Mutating a minibinder against a Pseudomonas DUF1845 domain-containing protein

The target is a DUF1845 domain-containing protein from Pseudomonas.

Target sequence: MAIQSPPSIDDFEGLRARSKGAVDTAVDYLIRIDNLLVRMGELLYVMQPFQSGRLAIDFNLHRGQTKPFIRVYRKLRAGKGKWTSTNVSHLGLTKRVKRSRDFEPNHKLMLVLCERITQLFVLRAHMLERLRVLIYGATKTLLHRDDELQELEALVGGMLERVEMKFEGQIEVE

Starting binder sequence: HHHFTWEDMLERTIRVLKHFLKRAKEAGLSEEALDILRNAIRQAEDYLANKEYEKGFSAVQNGANELIALLS

This is the structural model for those sequences.
């Protein structure tokens, strides 16, 4: 049955519960995405031939958060049997498989895997952006509005106190 | 600039393969599939110990090919 009255304090408790639930769900999805990326990175690493241009998903700590990075490992021609890595974009990842194709039985599987990795990175970035907007916007807005609310509460409180004193004075006069 | 040796690359490959074996056991893959992984790991570790890094990578590649053929 629809409620016809204005929102109450109890209505805000419902909003709080729903909001917390949504944030918890988003964090759970991020964890699931990262777990999938770990497994997909292991498949990616095993399914590729040992040749220059190997793709990898490496998780590195960055500013207090462990983040996935896509890297290309290249063999140094003058590096005395050494390898180096560079970070690459998750966009257009399948094009790198076409250039590194030396493992013909796995080529189609590698294309599907890379496409799914790209999709997970996009979804991960999208979910993080939504959380960032919520956290940053709410924190900044609340800090500014908290000062304003405190000033307004003090002002209104003082006005109410003066009105109450005038009513008390009117009663006492007669 | 991070530089990696052939030994570093093979050691990482073996660690990844061991993690994959553990997960394959948990997923209930056949003993034939698990033996392919076990054999690849053993051969790669033997080649690593003998500093025959390219042969170690070939052992991993052969194992991956056998596993894919089995699962196809």
């Amino acid at each position: 049955m629809a409620i016809q009255s204005p929102p109450s304090i109890d209505d805000f408790e419902g909003l709080r519960a729903r909001s917390k639930g949504a944030v918890d769900t988003a964090v759970d999805y991020l964890i699931r995405i990262d777990n999938l990326l770990v497994r997909m990175g292991e498949l990616l690493y095993v399914m590729q031939p040992f040749q220059s241009g190997r793709l990898a998903i490496d998780f590195n700590l960055h500013r207090g958060q462990t983040k996935p990075f896509i890297r290309v490992y290249r063999k140094l021609r003058a590096g005395k049997g050494k390898w180096t890595s560079t970070n690459v974009s998750h966009l257009g990842l399948t094009k790198r498989v076409k250039r590194s194709r030396d493992f013909e039985p796995n080529h189609k599987l590698m294309l599907v895997l890379c496409e799914r990795i790209t999709q997970l990175f996009v979804l991960r970035a999208h979910m993080l952006e939504r959380l960032r907007v919520l956290i940053y916007g709410a924190t900044k807005t609340l800090l500014h509005r908290d000062d304003e609310l405190q000033e307004l509460e003090a002002l209104v409180g003082g006005m109410l106190e003066r009105v109450e004193m005038k009513f008390e004075g009117q009663i006492e006069v007669e | 600039h991070h530089h990696f040796t052939w030994e570093d690359m093979l050691e990482r490959t073996i660690r990844v393969l061991k993690h994959f074996l553990k997960r394959a056991k948990e997923a209930g893959l056949s003993e034939e599939a698990l033996d392919i992984l076990r054999n690849a790991i053993r051969q790669a570790e033997d080649y690593l110990a003998n500093k025959e890094y390219e042969k170690g990578f070939s052992a991993v590649q052969n194992g991956a090919n056998e596993l894919i053929a089995l699962l196809s």

All structures and binding effects described here are computed rather than measured.

1. The first step combines F4P, in the binder's opening loop, with V16I, in helix 1. F4 rests on target Y73, W83 and T84, while V16 meets target E42 and Y45. The pair is a predicted winner over the starting design and becomes the parent, the design on which further mutations are made. P4 gives up T84 but keeps both aromatic contacts and a backbone hydrogen bond with W83, and I16 reaches target V46 as well. Proline may steady the loop and isoleucine may fill more space, but neither can be credited separately.

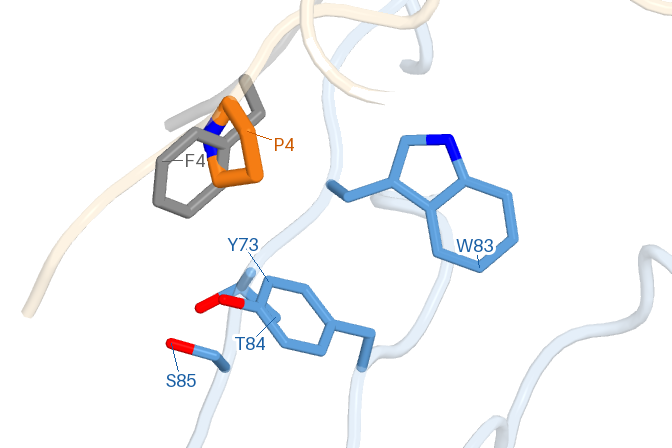
F4P beside target Y73, W83 and T84, with the old side chain gray, the new one orange and target residues blue. Each close-up shows one of several predicted models, with close polar atoms joined by dashes; some don't hold up in repeat predictions, and the text doesn't count them.

2. R12L and F20L put leucines into helix 1. R12 lies against target Y45, hydrogen-bonds to the I57 backbone and forms a salt bridge with D58; F20 covers target E42, L43 and V46. The computed consequence for complex formation is a large loss, so the parent stays. No reliable bound arrangement emerges. Leucine can supply neither arginine's polar bonds nor phenylalanine's broad face, and either deficit could matter.

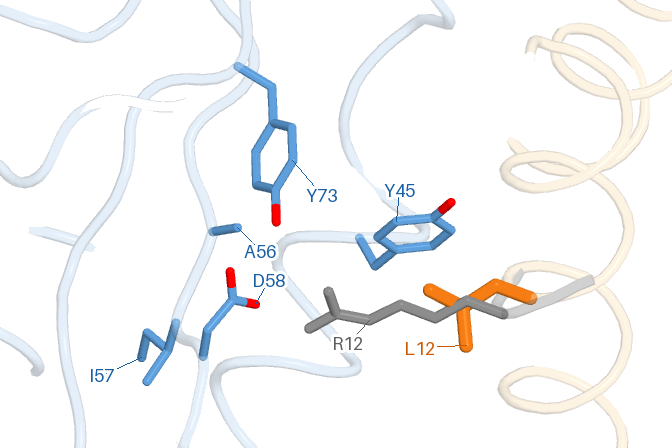
R12L near target Y45, I57 and D58.

3. T13W enlarges a helix 1 residue that touches target Y45, and F57L removes a helix 3 ring that meets target F50. The prediction places this variant far below the parent, and its position on the target is uncertain. Tryptophan may be too bulky beside Y45, or leucine may cover F50 poorly.

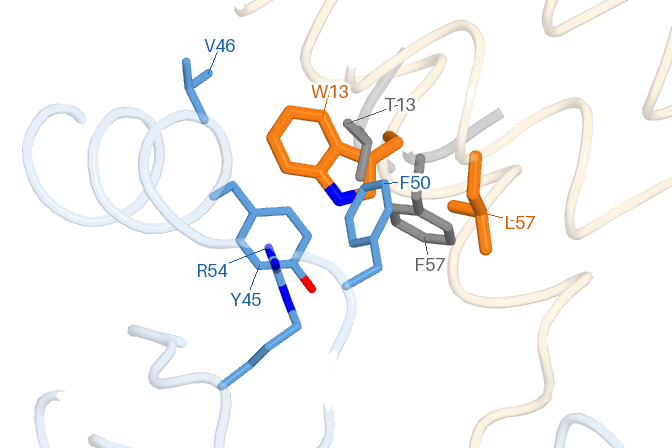
T13W and F57L with target Y45, V46, F50 and R54.

4. R12N and R23P replace arginines in helix 1. R12 pairs with target D58, while R23 pairs with target E42 and sits near the like-charged target R39. The variant is expected to lose much of the parent's affinity, and no dependable complex is modelled. Neither replacement can form a salt bridge, and proline, which lacks a backbone amide hydrogen, may also distort the helix.

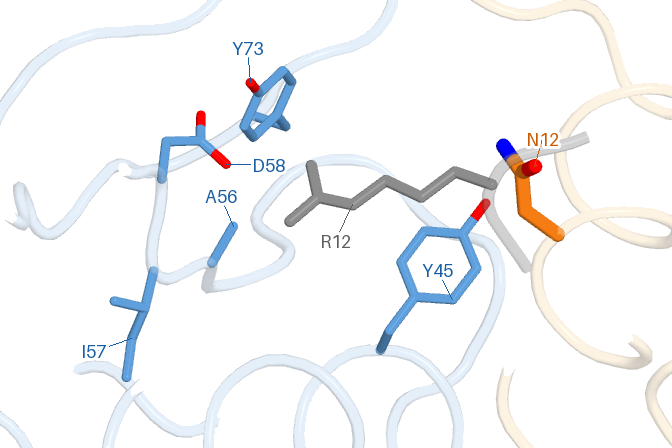
R12N beside target Y45, I57, D58 and Y73.

5. Next come M9I in helix 1 and A64E in helix 3. M9 nestles against target Y73 and W83, and A64 just grazes target V46. These mutations sharply lower predicted affinity and leave the binding geometry unresolved. Branched isoleucine may fit the aromatic rings less well than flexible methionine, or glutamate may force a charge against nonpolar V46.

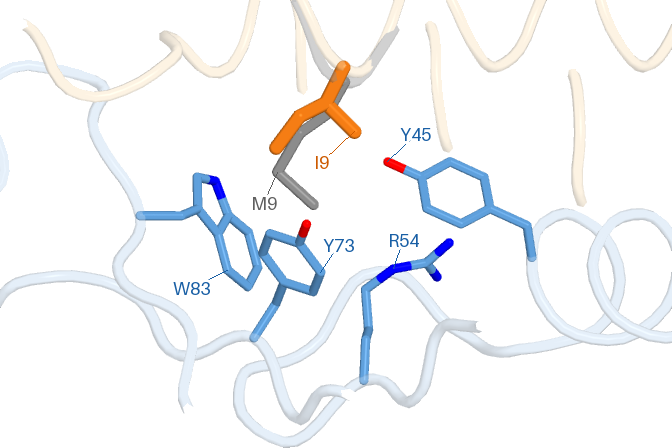
M9I near target Y45, Y73 and W83, with the variant laid onto the parent's pose.

6. F20P changes the helix 1 ring over target E42, L43 and V46, and I68M changes a helix 3 residue that brushes target M47 and N106. The modelled effect on binding is to reduce it greatly. There is no trustworthy complex to inspect. Proline is the natural suspect, since it removes the ring and tends to break helices, but I68M may contribute.

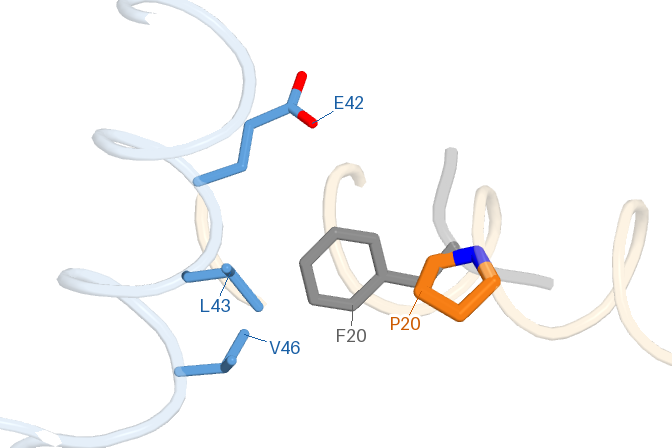
F20P facing target E42, L43 and V46.

7. R12N now comes alone, at the residue that engages target Y45, I57 and D58. It is a predicted loser by a wide margin, with no convincing placement on the target. This time the loss belongs to a single mutation, which could also account for step 4. Asparagine is short, uncharged and a poor helix former, so it probably serves both the contacts and the helix badly.

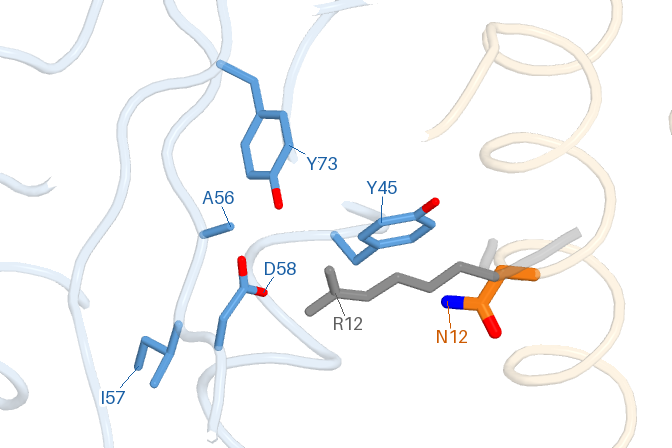
R12N with target Y45, A56, I57 and D58.

8. R12E reverses the charge facing target D58. Alongside it, E54G removes a helix 3 side chain that touches target F50 and forms a salt bridge with target K75. The predicted consequence is a large loss of binding. The binder sits differently, with its E12 against target F12, L15 and R16 and its G54 making no lasting contact. Repulsion from D58 may disfavor the original site, though glycine could also loosen helix 3.

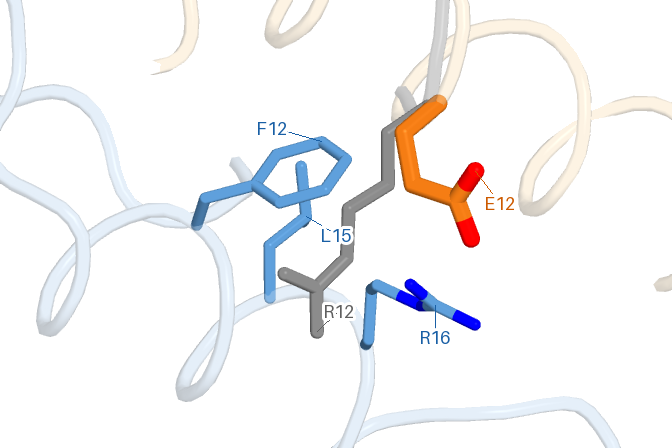
R12E near target F12, L15 and R16, with the parent laid onto the variant's pose.

9. F20N and R23A shorten neighboring side chains on the face of helix 1. F20 spans target E42, L43 and V46, and R23 forms a salt bridge with E42. The calculation places the variant below the parent. N20 only skims E42 and A23 has no stable contact, although binder H3 gains a hydrogen bond to the target W83 backbone. The missing nonpolar cover and salt bridge probably outweigh that addition.

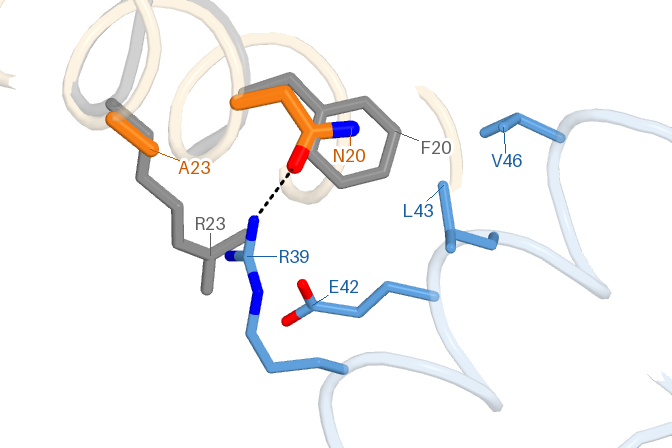
F20N and R23A opposite target R39, E42, L43 and V46.

10. F20V shrinks the same ring over target L43 and V46, while Q61I replaces a helix 3 glutamine in glancing contact with target V46, M47, Q48, P49 and D102. The variant is expected to lose a great deal of affinity, so the step 1 design remains the parent. Its docking is too uncertain to show why. Valine may be too short, or isoleucine may suit the partly polar surroundings of position 61 poorly.

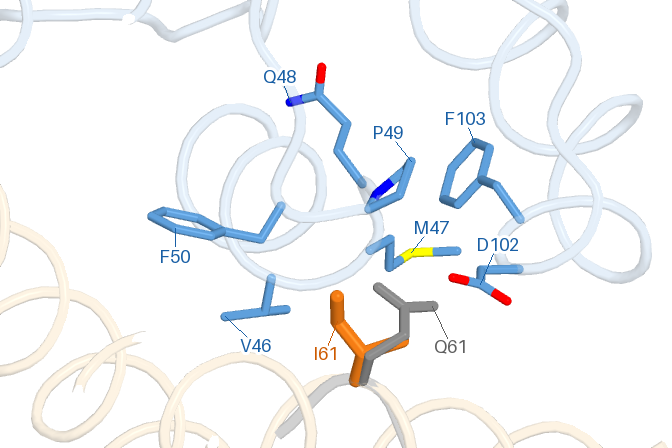
Q61I near target M47, P49 and D102, with the variant laid onto the parent's pose.

11. F57Y adds a hydroxyl to the helix 3 ring that leans on target F50. This mutation raises predicted affinity, and the variant becomes the parent. Y57 keeps F50, touches target R54 and hydrogen-bonds to target W83. Elsewhere, binder R12 gains a hydrogen bond to target Y45, and binder T13 meets target V46. Tyrosine seems to suit a site where an aromatic surface is bordered by polar groups.

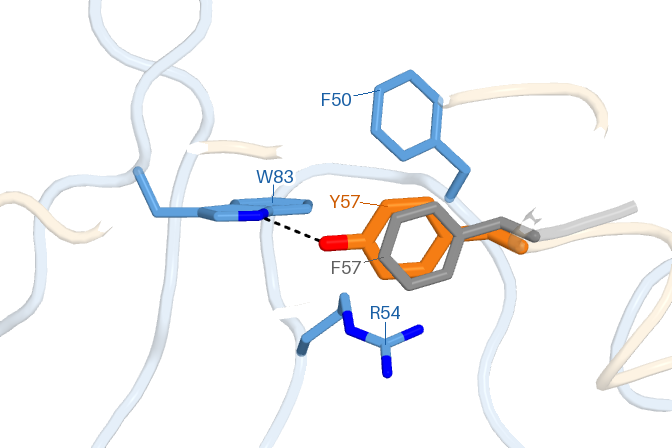
F57Y among target F50, R54 and W83.

12. R12T replaces the arginine bonded to target Y45 and D58, and I68A trims a side chain lightly touching target N106 and L109. The modelled effect on binding is essentially nothing, and neither mutation is kept. T12 still rests on Y45 without the salt bridge, and A68 grazes L109. Binder N65 trades its hydrogen bond with N106 for contact with target P105. The D58 salt bridge therefore looks dispensable here. Threonine may preserve packing that asparagine cannot, or Y57 may make this parent more tolerant.

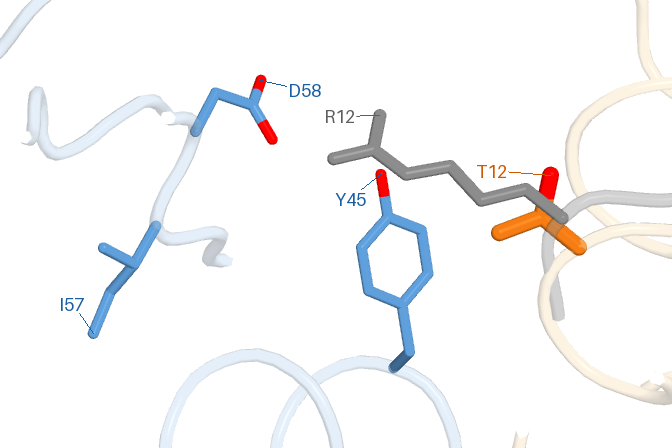
R12T beside target Y45, I57 and D58.

13. P4M alters the loop residue against target Y73 and W83, and I16H alters the helix 1 residue against target E42, Y45 and V46. The pair is a heavy loser in predicted binding, and no clear complex emerges. Methionine may free the loop to move, while polar histidine may fit poorly against Y45 and V46.

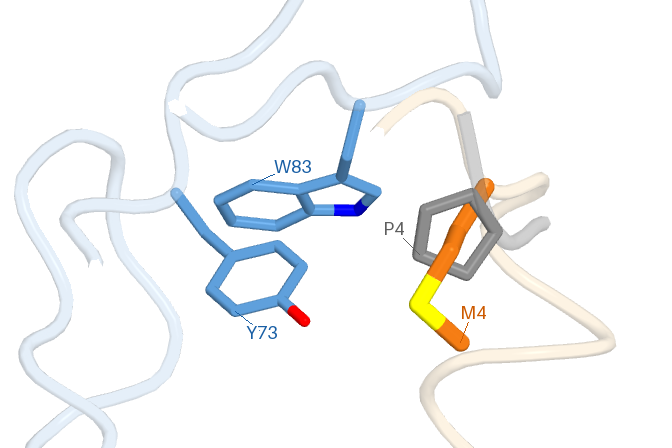
P4M next to target Y73 and W83.

14. E54I and Q61M make helix 3 more hydrophobic. E54 touches target F50; Q61 contacts target M47 and P49 and hydrogen-bonds to the backbones of M47 and D102. The computed consequence is no real difference, and the parent stays. I54 still meets F50, and M61 lies along target M47, Q48 and P49 without the hydrogen bonds. Added nonpolar contact may roughly repay the lost polar bonds.

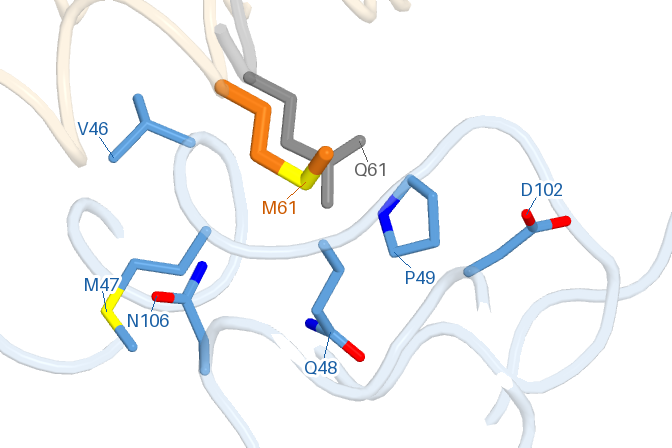
Q61M alongside target M47, Q48, P49 and D102.

15. I16R puts a long, charged side chain where isoleucine meets target E42, Y45 and V46. The prediction places it far below the parent, with no well-defined binding mode. Although E42 offers an opposite charge, this position apparently needs a compact nonpolar residue, a reading that also fits step 13.

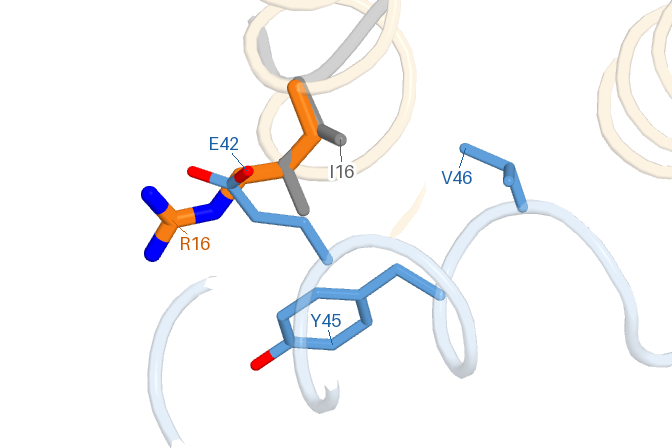
I16R facing target E42, Y45 and V46.

16. W6D and T13G both shrink helix 1 residues. W6 contacts target F50, K75, G81, K82 and W83, with hydrogen bonds to the G81 and K82 backbones; T13 touches target V46. The variant is expected to gain a great deal of affinity, and both mutations are kept. D6 retains F50 and the backbone bond with G81 and adds a hydrogen bond to W83, while G13 only brushes target Y45 and V46. Binder M9 gains contact with F50 and a hydrogen bond from its backbone to Y45, and binder R12 exchanges its hydrogen bond to Y45 for one to the target I57 backbone. Less bulk may let helix 1 settle closer, but the two mutations cannot be judged separately.

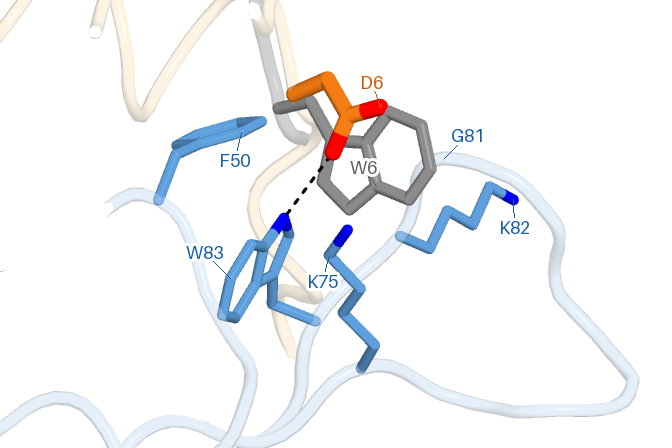
W6D near target F50, G81, K82 and W83.

The best design overall carries F4P, W6D, T13G, V16I and F57Y, and it is predicted to bind far better than the starting design, with a confidently modelled interface.

Final binder sequence: HHHPTDEDMLERGIRILKHFLKRAKEAGLSEEALDILRNAIRQAEDYLANKEYEKGYSAVQNGANELIALLS

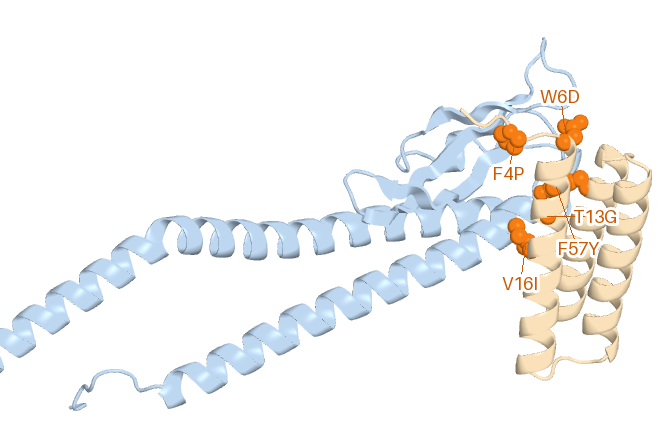
The whole final complex, with the target pale blue, the binder pale orange and the side chains that differ from the start as orange spheres.

The predictions favor a binder whose helix 1 lies snugly along target E42, L43, Y45 and V46. That means a compact hydrophobic residue such as isoleucine at binder position 16 and probably phenylalanine at 20, although every replacement of F20 comes with a second mutation. Around target F50, Y73 and W83, they favor proline at 4, methionine at 9 and tyrosine at 57, along with aspartate at 6 paired with glycine at 13. Of the mutations kept, only F57Y shows its predicted benefit in isolation.

Binder R12 and R23 supply salt bridges to target D58 and E42, though threonine at 12 is tolerated alongside Y57 and A68. Positions 54, 61 and 68 also allow some change. The predictions argue most directly against asparagine at 12 and arginine at 16. With less certainty, because the evidence comes from paired mutations, they also disfavor a bulky residue at 13, a negative charge at 12 or 64, and proline within helix 1.